A tryptophan, preceded by two prolines with a leucine between them, is the landmark of this site on the thiol:disulfide interchange protein of Pectobacterium. A 76-residue minibinder meets the site with its second helix, part of its first helix and a loop. All structures and changes in binding described here are predictions, and none has been measured.

Target sequence: MIMNKLAGFFMVFYLSLFSFSSSGSGLVISGGVFQEVKNIEYKNESYLFYNFACGKCYRVHQEFVLNKYELDNIKIKPVDKSDSEISKNAAILFIMAESQGNDPYYLALKIFQIIHSPLPWEYEKYRKLSTLEGMTNFYIDLGMPIEKMSTYLSDAEKVLSKNNEFSKSLSVVGTPAAIVYNKWLTQGLPKEVGREAVFISSIKTALVKFKQ

Starting binder: MSIMTPEEIIRKLKEEYEPLKVPLSLREKMVALFELHRLWAEVERRGEAPEEVVERIIELAKILGRGPPPDQEVPV

Computed backbone of the complex, before any changes:
Amino acid sequence: MIMNKLAGFFMVFYLSLFSFSSSGSGLVISGGVFQEVKNIEYKNESYLFYNFACGKCYRVHQEFVLNKYELDNIKIKPVDKSDSEISKNAAILFIMAESQGNDPYYLALKIFQIIHSPLPWEYEKYRKLSTLEGMTNFYIDLGMPIEKMSTYLSDAEKVLSKNNEFSKSLSVVGTPAAIVYNKWLTQGLPKEVGREAVFISSIKTALVKFKQ
Amino acid sequence: MSIMTPEEIIRKLKEEYEPLKVPLSLREKMVALFELHRLWAEVERRGEAPEEVVERIIELAKILGRGPPPDQEVPV
Repeated sequence: MIMNKLAGFFMVFYLSLFSFSSSGSGLVISGGVFQEVKNIEYKNESYLFYNFACGKCYRVHQEFVLNKYELDNIKIKPVDKSDSEISKNAAILFIMAESQGNDPYYLALKIFQIIHSPLPWEYEKYRKLSTLEGMTNFYIDLGMPIEKMSTYLSDAEKVLSKNNEFSKSLSVVGTPAAIVYNKWLTQGLPKEVGREAVFISSIKTALVKFKQ
Repeated sequence: MSIMTPEEIIRKLKEEYEPLKVPLSLREKMVALFELHRLWAEVERRGEAPEEVVERIIELAKILGRGPPPDQEVPV
């Protein structure tokens, strides 16, 4: 007599398709996984870590604009991957421009588009963004006074160094990543359809849930 | 009637570009950036554009400060 054993086989196969790590995962908030950072003080400050050369960061930022959301109470902290001069120079350009009053969400979209979807007359600018000349051209195109650029550049390099050190101290290994109230870290996109939107909505929900 | 290729549009933009100060909200600027990108993608897809589309592209570039640098060599 041969017994039917197919039912147990489908259950095991079905369960293996759910790939989540319940062990060591932290809190799930609206599809985002948040981990408490130990030995750091809660603050009313939240940060979004972008690498401007990262395509996932560009898609997250596009999703923000398409859904007409603003990340209130979250500040963009550009970080640099040491394998790209474009990533470094874009971060420095962002910091210089933001410190002079440019809106960070519009500025980020403009920089992302120049790197990932340049208009044809911008392609030459992009090839030069890895150089001081290219960064200077973008600085001028943003309408900032050239006579003060060297001071803003020096300050922006210090800010970028601090951002990189801060993200490293949080064990941020990839972008995009966010820390809510200086305490609750999420990094990487969820493995779901609409993952960019889920990333954004999880952060907005966390801003409400974790407020002290 | 007046139909321009991508190369002709870029040349016209280089000749006419100057940034404009227009009081736009953040959302209006973001929408304008997406419109400019969409219009240019359509120009590339078709290989040409009518004058209305060209004028809109140039206007958006001026409003957004996303024009080419001026040519350095052409005195007239």

Each round mutates the incumbent, the best design so far. What happens with L26Q and L33E? Both leucines lie on the binder's second helix, Leu26 against the target's Asp103 and Tyr106, Leu33 against its Tyr106 and Leu109. The pair ranks better and becomes the incumbent. Both new residues keep those neighbours, and Glu33 adds a hydrogen bond to Tyr106. That bond may be the benefit, though the two mutations cannot be judged separately.

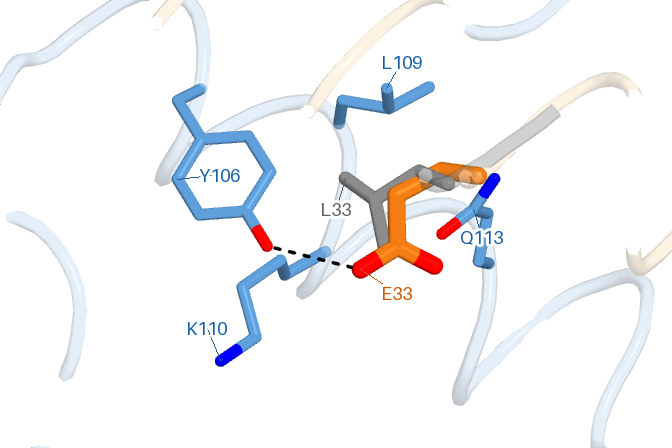
L33E with target Tyr106, Leu109, Lys110 and Gln113; in close-ups the old side chain is gray, the new one orange and target residues blue. In every panel, a dashed line is a polar contact in that particular model; the text goes by what most predictions agree on, which may be fewer bonds.

How does R66P fare? In the binder's loop, Arg66 hydrogen-bonds to target Gln113, makes a backbone hydrogen bond to target Trp121 and forms a salt bridge with target Glu122. Computed binding goes down, and the incumbent stays. The variant cannot be placed reliably, so its contacts are unknown. Proline has neither a positive charge nor a backbone NH, and probably cannot replace arginine's polar links.

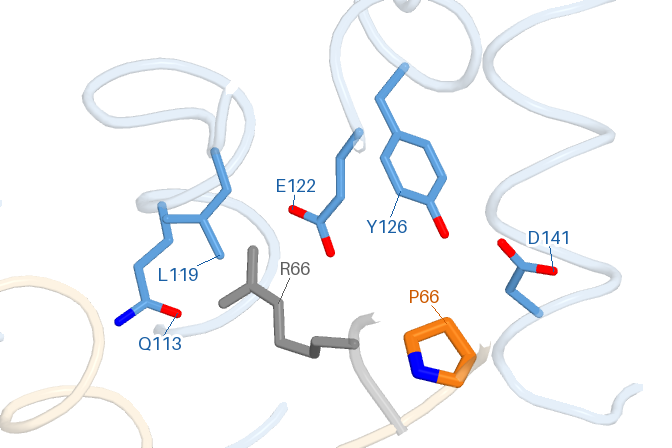
R66P, laid onto the earlier design's pose, with target Gln113, Leu119, Glu122, Tyr126 and Asp141.

What about L13Y with R27P? The binder's Leu13, on the first helix, touches target Trp121, and its Arg27, on the second, touches target Lys68. This variant is inferior by the score and is dropped. Tyr13 still meets the tryptophan, but Pro27 has no lasting partner, and binder Pro68 loses its tryptophan contact. Proline's tendency to disturb a helix may contribute.

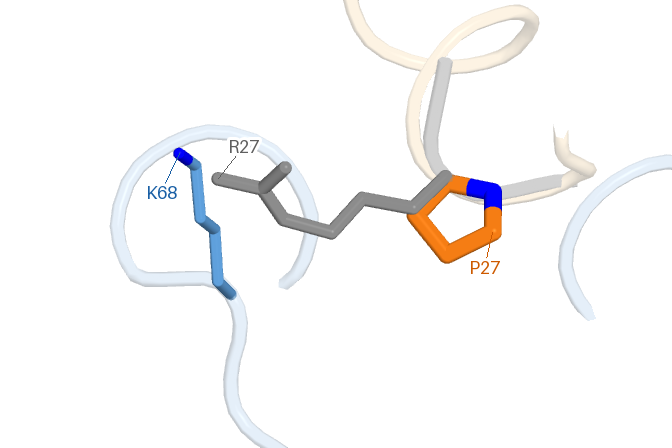
R27P with target Lys68.

Does P68V matter, where the binder's loop rests a proline on target Trp121? The ranking is essentially unchanged, so Pro68 stays. Valine lies against the same ring, while binder Ile10 and Gln72 also pick up contacts with that tryptophan. Either small nonpolar side chain seems to serve here.

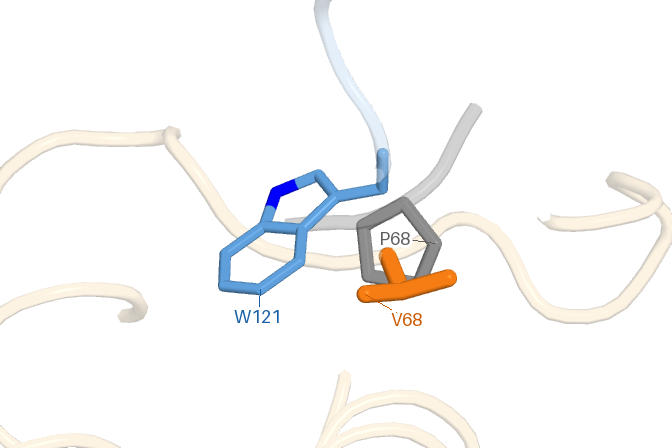
P68V with target Trp121.

What does F34V do? Phe34, on the binder's second helix, sits against the target's Gln62 and Val65. Computed binding goes up sharply, and the mutation is carried forward. Val34 keeps both neighbours and also reaches target Leu66 and Leu109, while binder Glu33 and His37 gain hydrogen bonds to target Gln113 and Ser117, respectively. That a smaller side chain touches more suggests that the ring was too bulky to let the helix settle against the target.

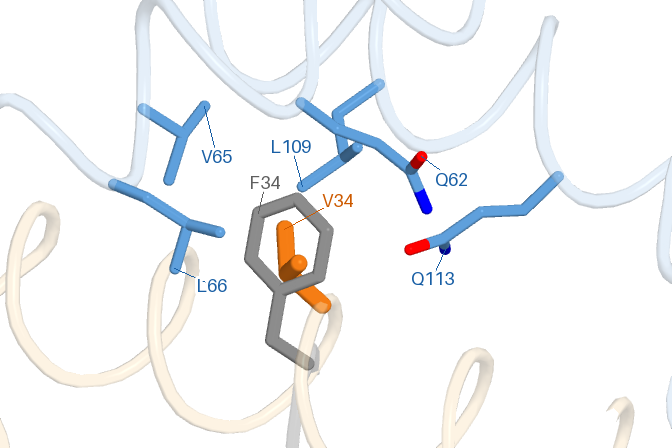
F34V with target Gln62, Val65, Leu66, Leu109 and Gln113.

How does E55D compare? Glu55 is on the binder's third helix and has no persistent contact with the target. The variant ranks about level and is not kept. Asp55 finds no partner either, so shortening this side chain while keeping its charge probably leaves the interface alone.

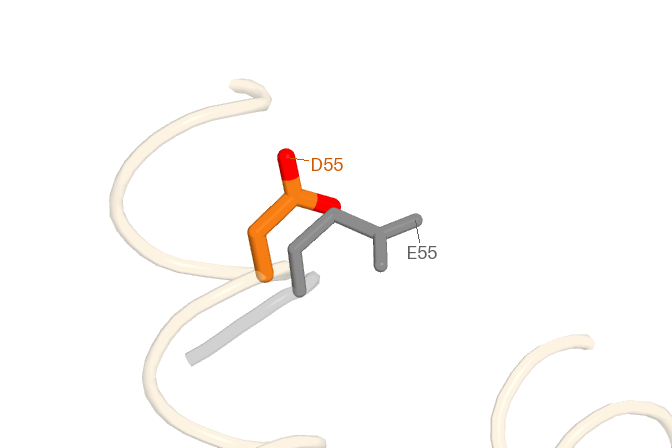
E55D, with no target residue near enough to draw.

What follows from M30E? Met30, on the binder's second helix, nestles among the target's Val65, Tyr105, Tyr106 and Leu109. The mutation is predicted to destabilize the complex, and Met30 stays. Of that group, Glu30 touches only Tyr106, and its charge lies near the like charge of target Asp103. Contacts shift elsewhere too, with binder Leu36 leaving target Leu119. In this design, lost nonpolar packing is a likely cost, with nothing nearby offsetting the repulsion.

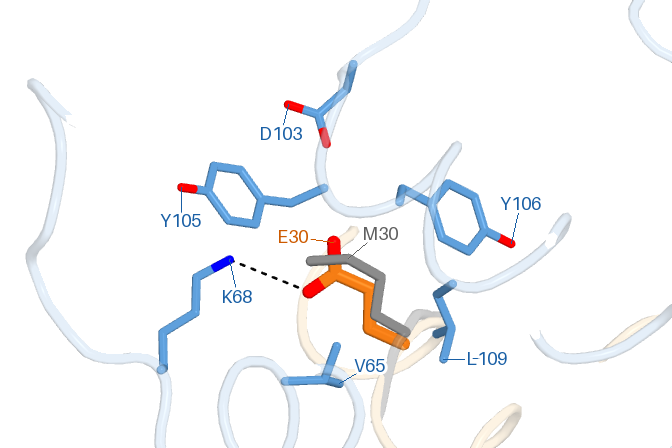
M30E with target Val65, Lys68, Asp103, Tyr105, Tyr106 and Leu109.

Where do Q26L and L36F lead? On the binder's second helix, Gln26 touches target Tyr106 and Leu36 touches target Leu119. The pair is superior by the score and joins the incumbent. The restored Leu26 meets target Asp103 as well as Tyr106, and Phe36 offers Leu119 a broader nonpolar face. Binder Ile10 and Lys14 gain contacts with target Leu119 and Trp121, respectively. Better packing at either position could explain the result, which comes even though binder Glu33 loses its hydrogen bond to Tyr106.

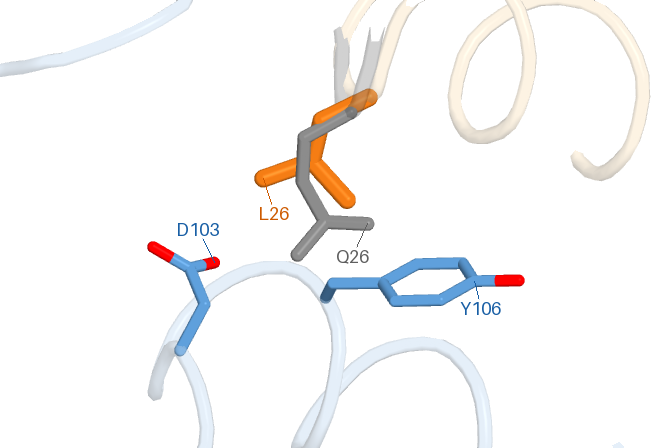
Q26L with target Asp103 and Tyr106.

What is the effect of M30I with R38A? Binder Met30 still lies among the target's Val65, Tyr105, Tyr106 and Leu109, while Arg38, on the same helix, has a hydrogen bond to target Gln62 and a salt bridge with target Glu63. The variant ranks far worse and is discarded. Ile30 reaches only Val65 and Tyr106, and Ala38 holds on to nothing. Reduced packing and the lost polar links could both contribute.

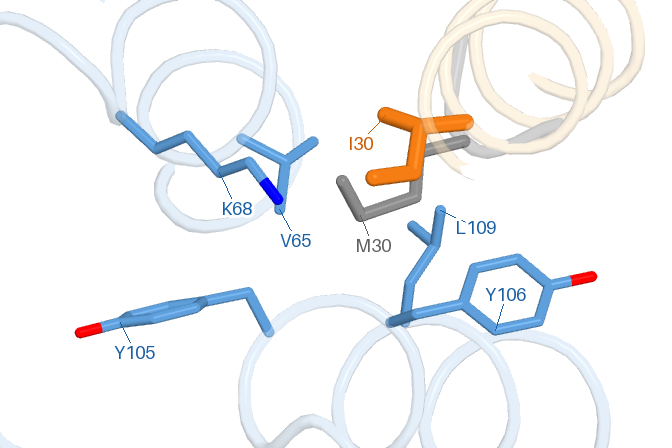
M30I with target Val65, Lys68, Tyr105, Tyr106 and Leu109.

How does M30E behave now that the binder carries Leu26 and Phe36? Met30 starts with the same target neighbours as before. Computed binding hardly moves, and the incumbent stands. This time Glu30 keeps target Val65, Tyr106 and Leu109 and forms a salt bridge with target Lys68, although Asp103 remains close. The retained packing and opposite charge may compensate for the repulsion, which would explain why one mutation fares differently in two backgrounds.

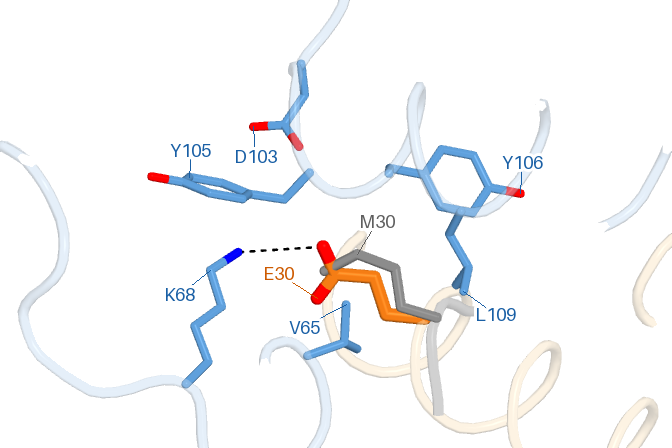
M30E with target Val65, Lys68, Asp103, Tyr105, Tyr106 and Leu109.

What comes of E33Q and E44W, both on the binder's second helix? Glu33 lies against the target's Leu109 and Gln113, and Glu44 only grazes its Pro118. Computed binding falls steeply, so neither is kept. Gln33 retains its neighbours and adds a backbone hydrogen bond to Gln113, while Trp44 bonds to the backbone of Pro118 and leans on target Pro120. Elsewhere, binder Ile10 leaves target Leu119 and binder His37 loses a hydrogen bond to target Gln62. These mixed changes do not explain so large a drop.

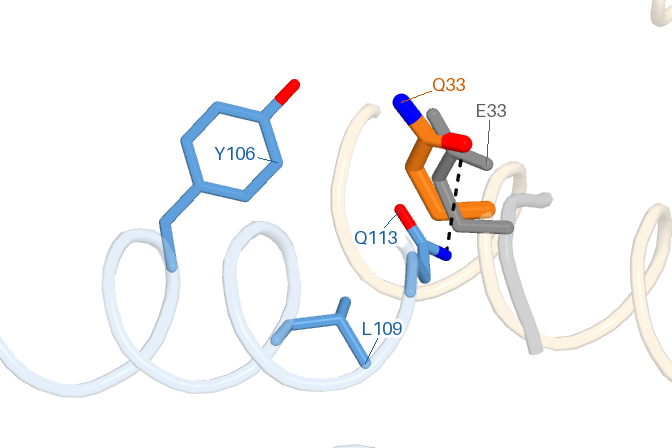
E33Q with target Tyr106, Leu109 and Gln113.

What do P19K and G67P do in the binder's loops? Pro19 has no regular target partner, while Gly67 makes a backbone hydrogen bond to target Trp121. Together they rank worse and are set aside. Lys19 stays out of contact, and Pro67 merely brushes the tryptophan, which also loses binder Leu13 and Lys14. Replacing flexible glycine with rigid proline plausibly spoils the backbone bond, though an effect of Lys19 cannot be excluded.

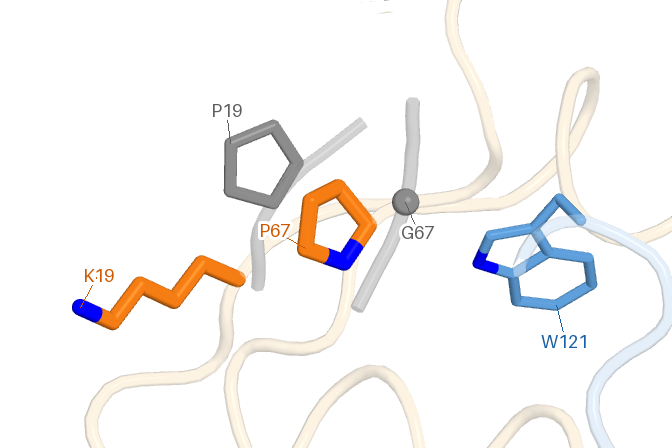
G67P and P19K with target Trp121.

How do E33W and R38V perform? Binder Glu33 touches the target's Leu109 and Gln113, and binder Arg38 has its polar links to the target's Gln62 and Glu63. The pair is predicted to destabilize the complex greatly, leaving the incumbent in place. Trp33 spreads over target Tyr106, Leu109, Lys110 and Gln113, but Val38 scarcely reaches Gln62 and cannot form a salt bridge. Losing the arginine is again a suspect, although tryptophan's bulk may also matter.

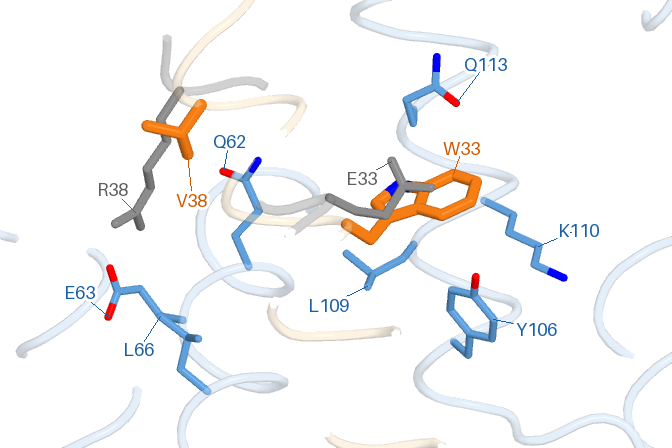
E33W and R38V with target Gln62, Glu63, Leu66, Tyr106, Leu109, Lys110 and Gln113.

What if L26F and R27Y put two rings on the binder's second helix? Leu26 touches target Asp103 and Tyr106, and Arg27 has no stable contact in this incumbent. By the score the variant is inferior, and it is dropped. Phe26 keeps the same neighbours, while Tyr27 hydrogen-bonds to the backbone of target Leu66 and lies against target Lys68 and Tyr69. The added contacts offer no clear reason for the decline.

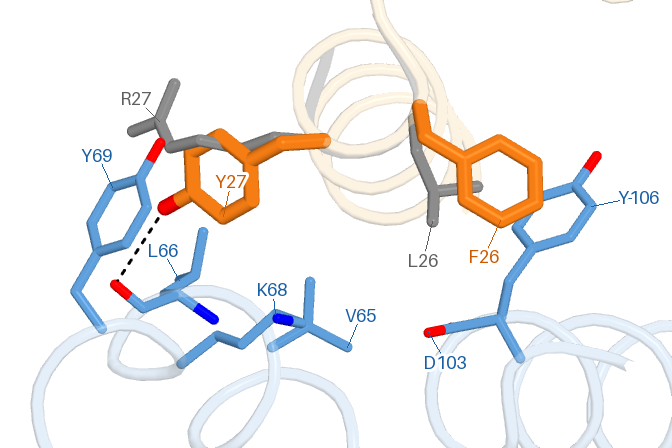
R27Y and L26F with target Val65, Leu66, Lys68, Tyr69, Asp103 and Tyr106.

What does H37A change? His37, on the binder's second helix, rests on target Tyr58 and hydrogen-bonds to both it and target Gln62. Predicted binding is about the same, and His37 stays. Ala37 only skims those residues, while binder Arg38 gains packing against Gln62. The histidine's hydrogen bonds may bring little net benefit, since polar groups give up bonds to water to make them.

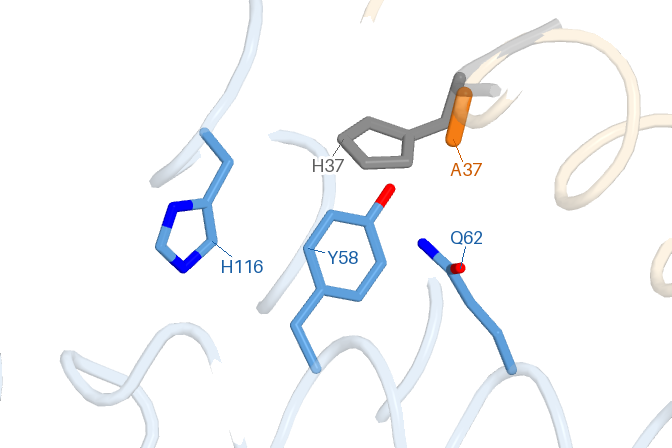
H37A with target Tyr58, Gln62 and His116.

How does R27L with R66M turn out? The binder's helical Arg27 has no steady partner, while its loop Arg66 has a backbone hydrogen bond to target Trp121 and a salt bridge with target Glu122. Computed binding goes down, and neither mutation is kept. Leu27 touches target Lys68, but Met66 makes only glancing contact with target Lys110, Leu119 and Trp121. Loss of the loop's polar links is the likely cost, consistent with R66P, though this pair does not isolate it.

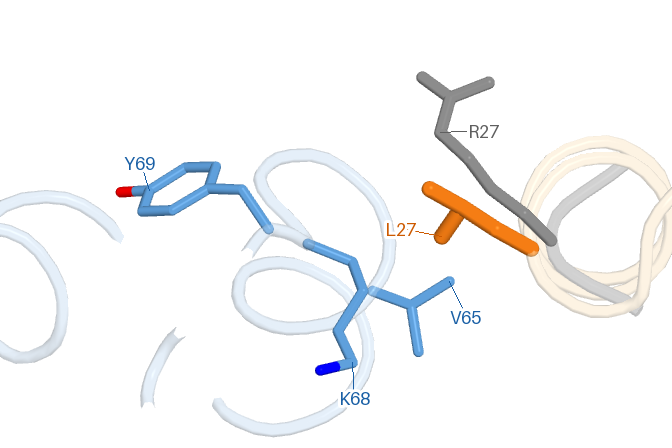
R27L with target Val65, Lys68 and Tyr69.

The best design overall is the incumbent from the eighth round. It differs from the start by L33E, F34V and L36F, ranks far better, and has a confidently predicted interface.

Final binder: MSIMTPEEIIRKLKEEYEPLKVPLSLREKMVAEVEFHRLWAEVERRGEAPEEVVERIIELAKILGRGPPPDQEVPV

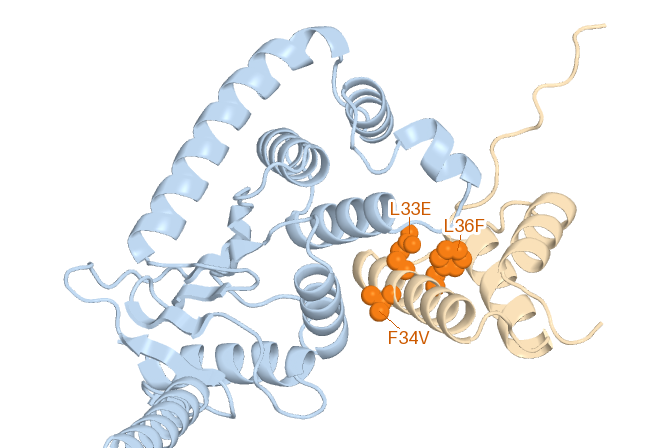
The whole final complex, with the target pale blue, the binder pale orange and side chains that differ from the start as orange spheres.

The predictions favor a binder whose second helix lays well-fitted nonpolar side chains along the target. The clearest preference is for compact valine over phenylalanine at binder position 34, facing target Gln62, Leu66 and Leu109. Flexible Met30 suits the patch formed by target Val65, Tyr105, Tyr106 and Leu109, where glutamate at best draws level. Binder Leu26 against target Tyr106, Glu33 beside target Gln113 and Phe36 on target Leu119 also belong to the favored set, though their support comes from paired mutations.

Around that core, the predictions favor arginines at binder positions 38 and 66, opposite target Glu63 and Glu122. They also favor enclosing target Trp121 between the binder's first helix and loop, with glycine at 67 and a small nonpolar residue at 68. Binder His37 appears replaceable. They discourage proline at binder position 66 and, less certainly, at 27 and 67, as well as large aromatic residues at 27, 33 or 44, whose extra contacts come only in variants that rank worse.